Researcher: The target is an integrase from Enterobacteriaceae: MNAFPTRHEIASIINRLKTGAVDRTYAAQWAFSIIDADDIRVTDQVAWKVIQSLGAVDLPSSDRDYLYGIDDLNDWLRLLES

The starting antibody Fv, numbered sequentially along its heavy (HC) and light (LC) chains, is: VH: QVQLQESGPGLVKPSETLSLTCTVSGFSISIHFLHWVRQAPGKGLEWLGVILIDGDPHYNTPFTSRLTISVDTSKNQFSLKLSSVTAADTAVYYCARNDSRFLQHWGQGTLVTVSS VL: EIVLTQSPDFQSVTPKEKVTITCRASQSVSNYVHWYQQKPDQSPKLLIKHASTLHSGIPSRFSGSGSGTDFTLTINSLEAEDAATYYCQQVKSLPLTFGQGTKLEIK

Structure prediction before any mutation:
């Protein structure tokens, strides 16, 4: 995974997460393999924001199972459509 | 090149509010998670909290009633306010940027002493 | 909250020796552990990310291993400039937590 993903590729991961085809850990690890690439070139700031948030999608907090829920996933999809 | 620099008063009186600003360059704060961490003299590192890209802050449990982390995107700055301070809040305060799964790019740190 | 316990708290070491520092998590953190080095009056410096990946620019004498609850930072041939305090950090869940630190001094 050396190239910066398209918005379609990012949306595909989010939709697969929503349907349960992948779990949150898979989606988060996919995202930070992109974030952690030494030679990644960010050409789309909206996509970058979504990838950064997706990298924390499996993160629990003290007062809820996860920081992000279905409404957040839908918000990210709407951002990618802009 | 990415840089973060803490600034604010080095001395704060007990019961008052500790207020710090982190000024950043080389990146936009609107596309990264931002952290505050502190270290009491001779002690270990203590994570205080993070502010997410959407502006949603999350604080370490002991600080939920006293800590505010906020951003000012027009100045490329984010800030910490810690209310009702005591001597136990004397520490070096670091701001940090999230690079990957909560890896932090750190500022140089600023000592805040709480004393009357 | 996930507690990280480092061992030892302090070690006086001879140059060229192998040094091992451990970090144990109170529950599984997968590979979500980072290691930092901190010298006096300096900010922490990232050494190892994701338990075992050496950060760019860090000398190859540093290595990390472990998964789940038990993690190890190794310095294979200690140099004088490695005298510092070392911290592990878990990034599996909020609140983020650090180990209590391991101070290395040169004999």
């Amino acid at each position: 995974m050396n190239a910066f993903p398209t918005r379609h590729e990012i949306a595909s991961i989010i939709n697969r997460l929503k349907t349960g085809a992948v779990d949150r850990t898979y989606a988060a690890q996919w995202a930070f393999s992109i974030i952690d690439a030494d030679d990644i070139r960010v050409t789309d700031q909206v996509a970058w924001k979504v990838i950064q948030s997706l990298g924390a999608v499996d993160l629990p907090s003290s007062d809820r199972d996860y920081l992000y829920g279905i409404d957040d996933l839908n918000d990210w999809l709407r951002l990618l459509e802009s | 090149q990415v840089q973060l620099q803490e600034s604010g008063p080095g001395l704060v009186k007990p019961s008052e509010t500790l207020s710090l600003t982190c000024t950043v360059s080389g990146f936009s704060i609107s596309i990264h998670f931002l952290h505050w961490v502190r270290q009491a003299p001779g002690k270990g590192l203590e994570w205080l909290g993070v502010i997410l890209i959407d502006g949603d802050p999350h604080y370490n449990t002991p600080f939920t009633s006293r800590l505010t982390i906020s951003v000012d995107t027009s100045k490329n700055q984010f800030s910490l306010k810690l209310s009702s301070v005591t001597a136990a809040d004397t520490a070096v305060y670091y701001c940090a940027r999230n690079d990957s799964r909560f890896l932090q790019h750190w500022g140089q740190g600023t000592l805040v002493t709480v004393s009357s | 909250e996930i507690v990280l316990t480092q061992s030892p708290d302090f070690q006086s070491v001879t140059p060229k020796e192998k040094v091992t520092i451990t970090c144990r998590a109170s529950q599984s953190v997968s590979n979500y552990v980072h290691w930092y080095q901190q010298k006096p009056d300096q900010s922490p410096k990232l050494l190892i990310k994701h338990a075992s990946t050496l950060h760019s620019g860090i000398p190859s004498r540093f290595s990390g291993s472990g998964s789940g609850t038990d993690f190890t930072l190794t310095i294979n041939s200690l140099e004088a400039e490695d005298a510092a305090t070392y911290y592990c950090q878990q990034v599996k869940s909020l609140p983020l937590t650090f180990g209590q630190g391991t101070k290395l001094e040169i004999k």

Modeller: All structures and outcomes here are computed predictions about the interface, not measurements.

Researcher: HC R101 lies against target F32 and L59, hydrogen-bonds to the G55 backbone and forms a salt bridge with D58. Would R101Y make the antibody bind any differently?

Modeller: Yes, far more weakly in the prediction. The variant cannot be placed reliably, but tyrosine lacks the charge that pairs with target D58, a plausible cause. The starting design remains our reference.

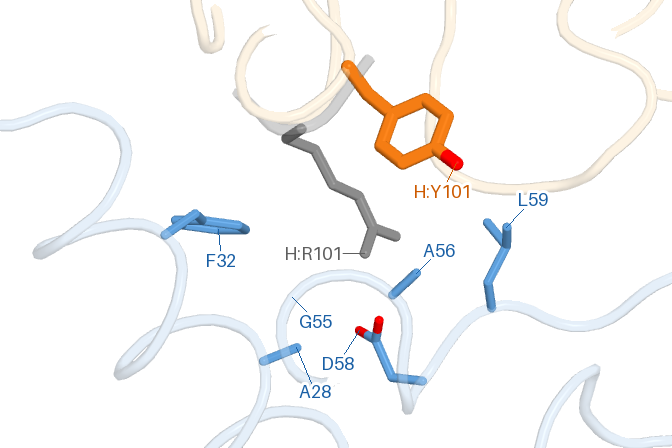
HC R101Y laid onto the earlier pose, with the old side chain gray, the new one orange, and target residues including F32, D58 and L59 blue. In every panel, a dashed line is a polar contact in that particular model; the description keeps to bonds found in a majority of the models.

Researcher: HC S30 grazes target K49. Does the S30T variant hold on more tightly?

Modeller: Seemingly not; its predicted grip stays similar, so the reference stands. Threonine makes the same marginal contact, apparently gaining nothing from its extra methyl.

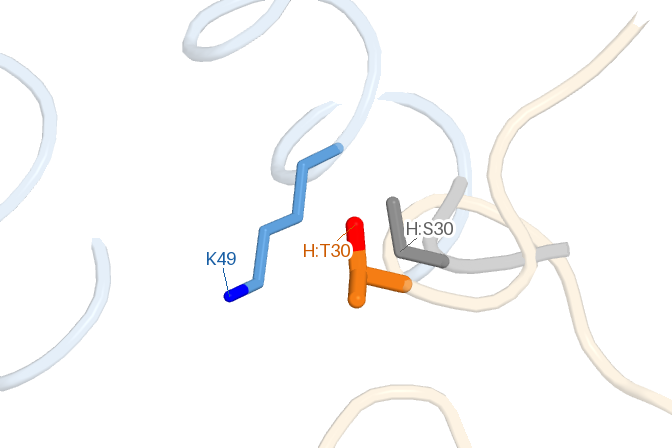
HC S30T beside target K49.

Researcher: LC L94 rests on target L59 and L67 and shares a backbone hydrogen bond with P60. Is L94V a gain-of-affinity mutation?

Modeller: No, it sharply reduces predicted affinity, and leucine stays. The variant's pose is uncertain, though valine may be too short for this hydrophobic patch.

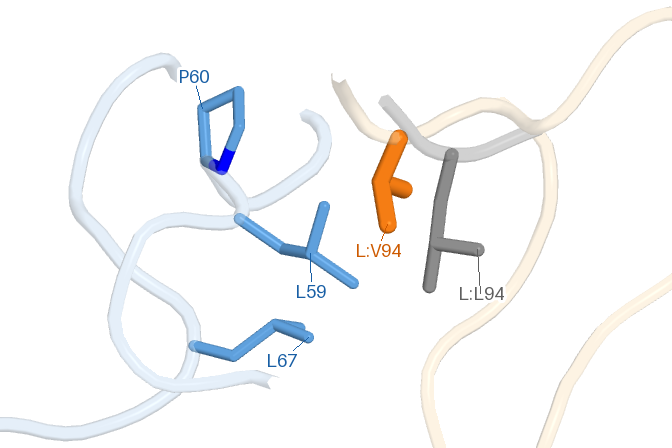
LC L94V with target L59, P60 and L67.

Researcher: HC H32 only brushes target W48 and Q52. Do you expect H32Y to improve, impair or maintain binding?

Modeller: It is expected to improve binding, and becomes the reference. Tyrosine settles against both residues, probably because its larger ring spans a gap that histidine leaves.

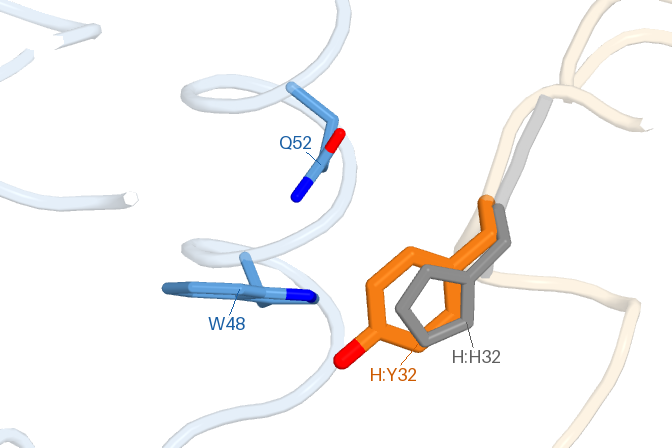
HC H32Y with target W48 and Q52.

Researcher: Back at HC R101, which contacts target F32, G55, D58 and L59, how does R101H look for binding?

Modeller: Poor; modelled binding deteriorates greatly, so arginine stays. The antibody sits differently, with histidine against target D58 but no salt bridge. Shorter and mostly neutral, it presumably replaces neither arginine's reach nor its charge.

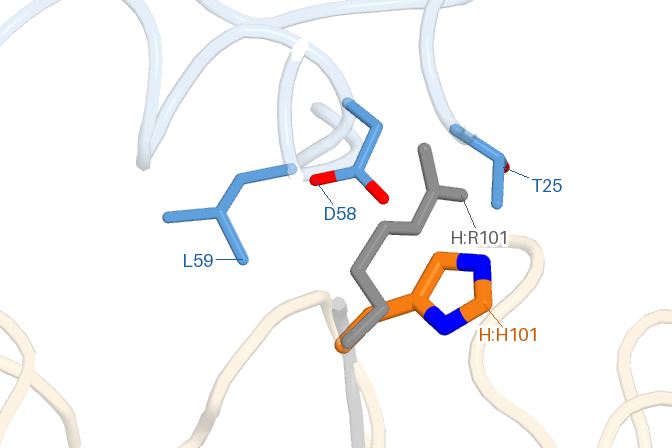
HC R101H with target T25, D58 and L59, the old binder laid onto the new pose.

Researcher: LC K49, in the framework, meets target D36 in a salt bridge. Would K49G change binding?

Modeller: Yes, predicted binding is far weaker, and the reference is kept. Glycine makes no lasting contact. HC S100 gains a hydrogen bond to target D36, but that seems a poor substitute for a long, positive side chain beside this acidic spot.

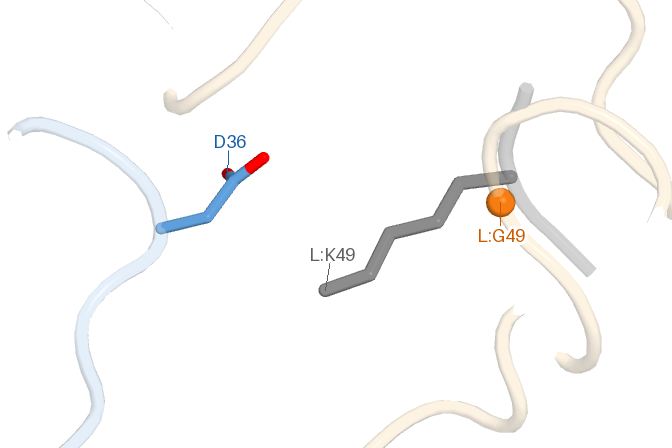
LC K49G beside target D36.

Researcher: HC I31 lies against target Q45, W48 and K49, while HC N98 skims target Q52. Does I31D/N98A grip more tightly?

Modeller: In the prediction, yes, and both mutations enter the reference. The aspartate forms a salt bridge with target K49 and hydrogen-bonds to Q45 and, through its own backbone, Q52. The alanine still only skims target Q52, while HC S100 gains packing and hydrogen bonds there. Target D36 loses its contact with HC F102 and its salt bridge with LC K49. The new charge pair may help, but neither mutation is tested alone.

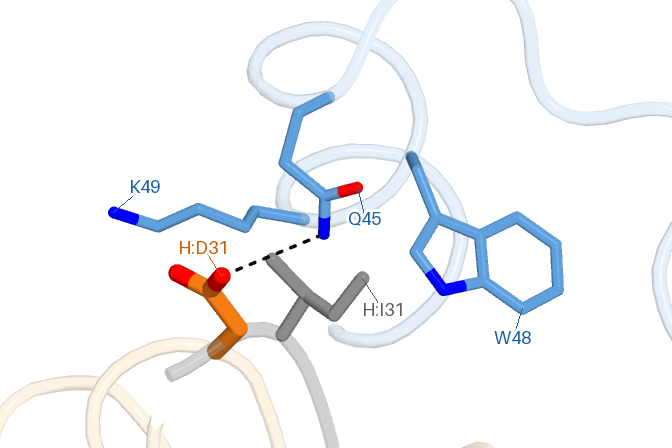
HC I31D with target Q45, W48 and K49.

Researcher: HC Y32 sits against target W48 and Q52, and HC F33 against target A56. Does Y32S/F33Q gain affinity?

Modeller: No, computed affinity falls steeply, and neither is kept. Serine has no stable contact, and glutamine hardly reaches target A56. HC D31 loses packing on target K49, and HC S100 trades its hydrogen bonds with target Q52 for one to the G55 backbone. Removing both rings probably leaves their neighbours less supported.

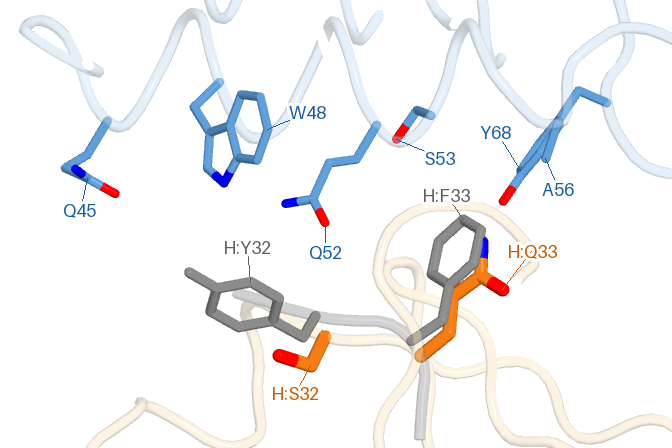
HC Y32S/F33Q with target residues including W48, Q52 and A56.

Researcher: LC S30 just reaches target Q29. What is your estimate for S30T: improved, impaired or maintained binding?

Modeller: Maintained, by the prediction, leaving the reference as it is. Threonine has no persistent contact, suggesting that this fringe position contributes little.

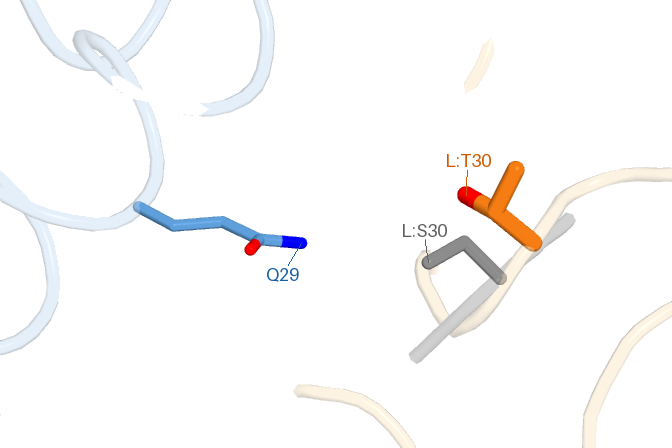
LC S30T near target Q29.

Researcher: LC K92 lightly touches target D58, L59 and P60. How does K92H look?

Modeller: Unremarkable, with modelled binding about unchanged, so lysine stays. Histidine keeps the same faint contacts. Being near target D58 apparently does not by itself make a positive charge useful.

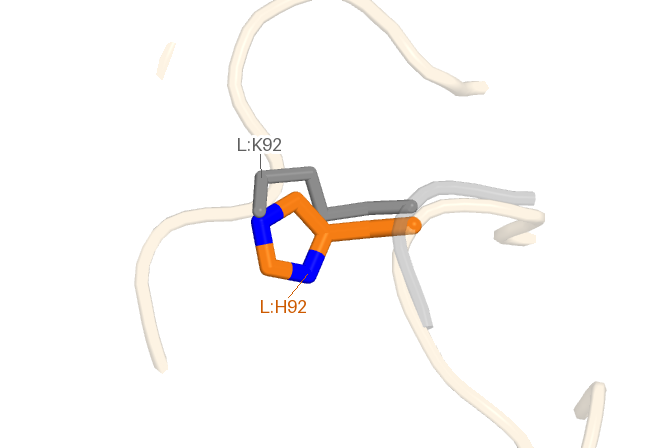
LC K92H, with no target residue close enough to draw.

Researcher: HC R101 now contacts target F32, G55, A56, D58 and L59. LC Y32 leans on target F32 and hydrogen-bonds to D58. Would HC R101Y/LC Y32G bind differently from the reference?

Modeller: Yes, it is predicted to bind far more weakly and is set aside. The new tyrosine lies against target A56 and L59 without arginine's polar bonds, and glycine loses contact. Some packing is gained elsewhere, but LC hydrogen bonds to target Q29 and D36 disappear. Depriving target D58 of both partners is a likely cause, though the glycine's share is unknown.

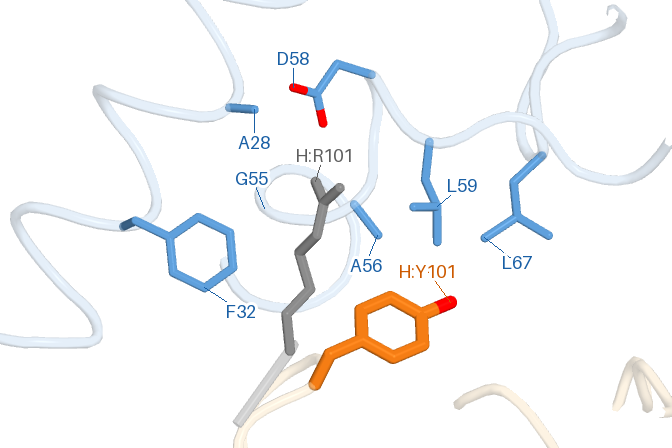
HC R101Y with target residues including F32, A56, D58 and L59.

Researcher: HC F33 rests on target A56. Does F33M hold the target more tightly?

Modeller: Seemingly not; the computed grip is similar, and phenylalanine stays. Methionine brushes target Q52, S53, A56 and Y68, so its long, flexible chain may fill the space about as well as a ring.

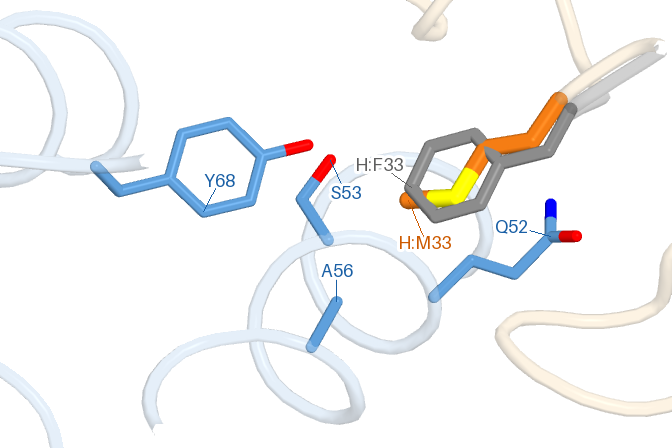
HC F33M with target Q52, S53, A56 and Y68.

Researcher: HC F102 presses against target I35. Is F102I a gain-of-affinity mutation?

Modeller: Yes, predicted affinity improves, making this the reference. Isoleucine only grazes target I35 and D36, but HC D99 now meets target W48, and target D38 gains a salt bridge with LC K49 and a hydrogen bond with LC H55. The smaller side chain may let the surrounding surfaces settle closer.

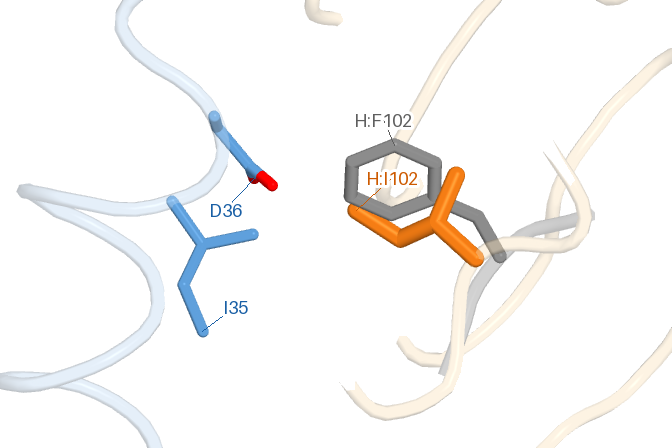
HC F102I with target I35 and D36.

Researcher: HC S100 nestles against target Q52, with hydrogen bonds involving each one's backbone. Should S100N improve, impair or maintain binding?

Modeller: It is expected to impair binding severely, so serine stays. Asparagine leaves target Q52 for F32, I35 and G55, and LC N31 loses its hydrogen bond to target Q29. It is probably too large for serine's bonding geometry.

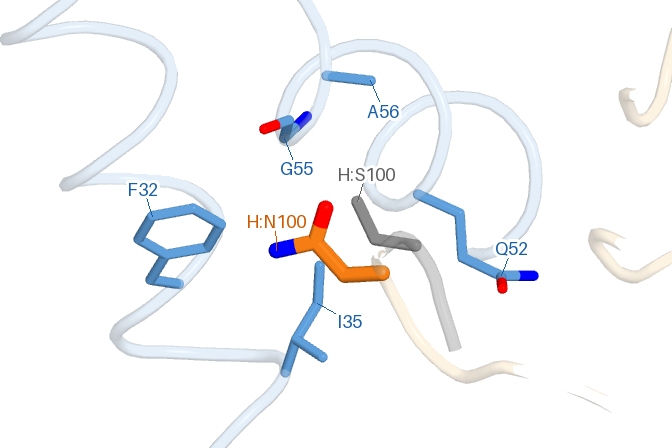
HC S100N with target F32, I35, Q52, G55 and A56.

Researcher: HC F33 still rests on target A56. How does F33L look?

Modeller: Poor; predicted binding deteriorates, and the reference holds. Leucine makes no consistent contact, and HC S100 loses its backbone hydrogen bond to target Q52. Since methionine is tolerated in an earlier background, reach or shape probably matters more than aromaticity.

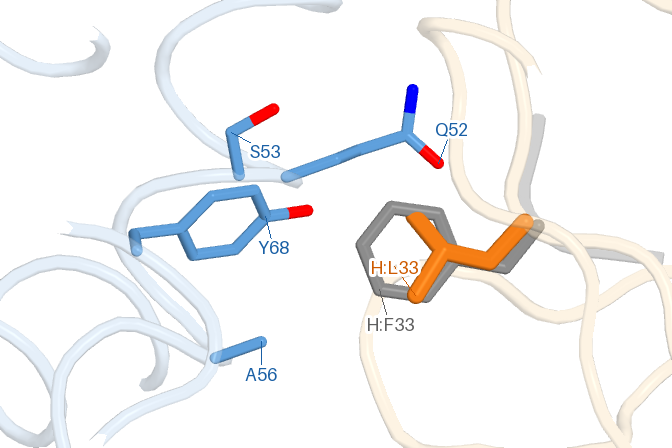
HC F33L with target Q52, S53, A56 and Y68.

Researcher: HC D99 lies against target W48. Would D99E bind any differently?

Modeller: No, essentially no differently in the model, and it is not adopted. Glutamate keeps that contact. Gains at target S53, G55 and A56 may offset the loss of the LC bonds to target D38 and a hydrogen bond to Q52.

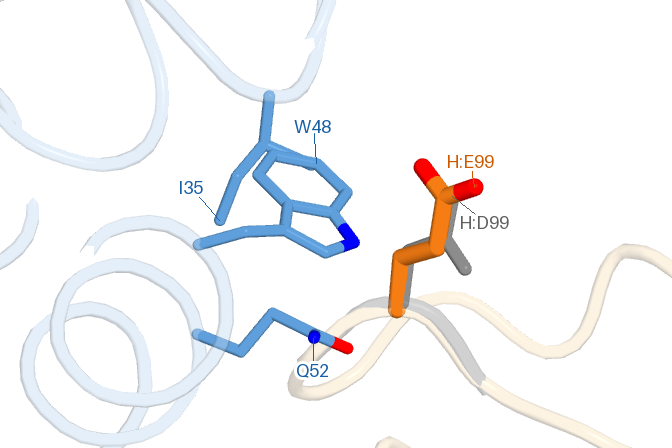
HC D99E with target I35, W48 and Q52.

Researcher: Which design ranks best overall?

Modeller: The one carrying HC I31D/H32Y/N98A/F102I. It is predicted to bind far better than the start, with a confidently modelled interface: VH: QVQLQESGPGLVKPSETLSLTCTVSGFSISDYFLHWVRQAPGKGLEWLGVILIDGDPHYNTPFTSRLTISVDTSKNQFSLKLSSVTAADTAVYYCARADSRILQHWGQGTLVTVSS VL: EIVLTQSPDFQSVTPKEKVTITCRASQSVSNYVHWYQQKPDQSPKLLIKHASTLHSGIPSRFSGSGSGTDFTLTINSLEAEDAATYYCQQVKSLPLTFGQGTKLEIK

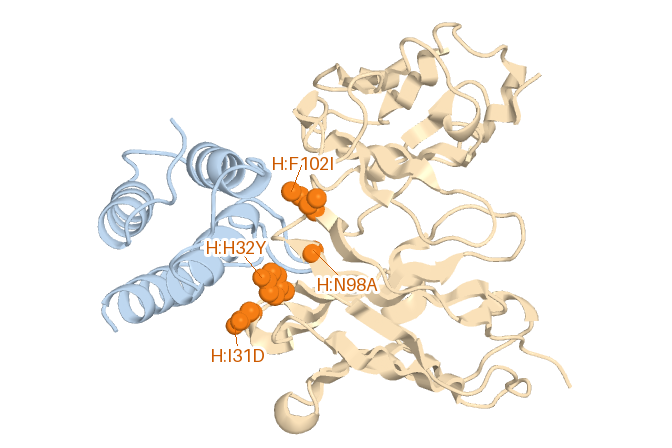
The whole final complex, target pale blue and binder pale orange, with side chains that differ from the start as orange spheres.

Researcher: What does this target want from a binder?

Modeller: The predictions favor arginine at HC 101 to pair with target D58, leucine at LC 94 to cover target L59 and L67, and lysine at LC 49 beside the target's acidic D36 and D38. Along the helix bearing target W48, K49 and Q52, they favor tyrosine at HC 32 and a small, hydrogen-bonding serine at HC 100. Aspartate at HC 31 complements target K49, though its support comes only alongside HC N98A. HC 33 suits phenylalanine or methionine, while HC 102 does better with isoleucine than phenylalanine.

They argue against removing either positive side chain, shortening LC L94, enlarging HC S100, putting leucine at HC 33, or replacing both rings at HC 32 and 33 with polar groups. Modest changes at the fringe make little predicted difference.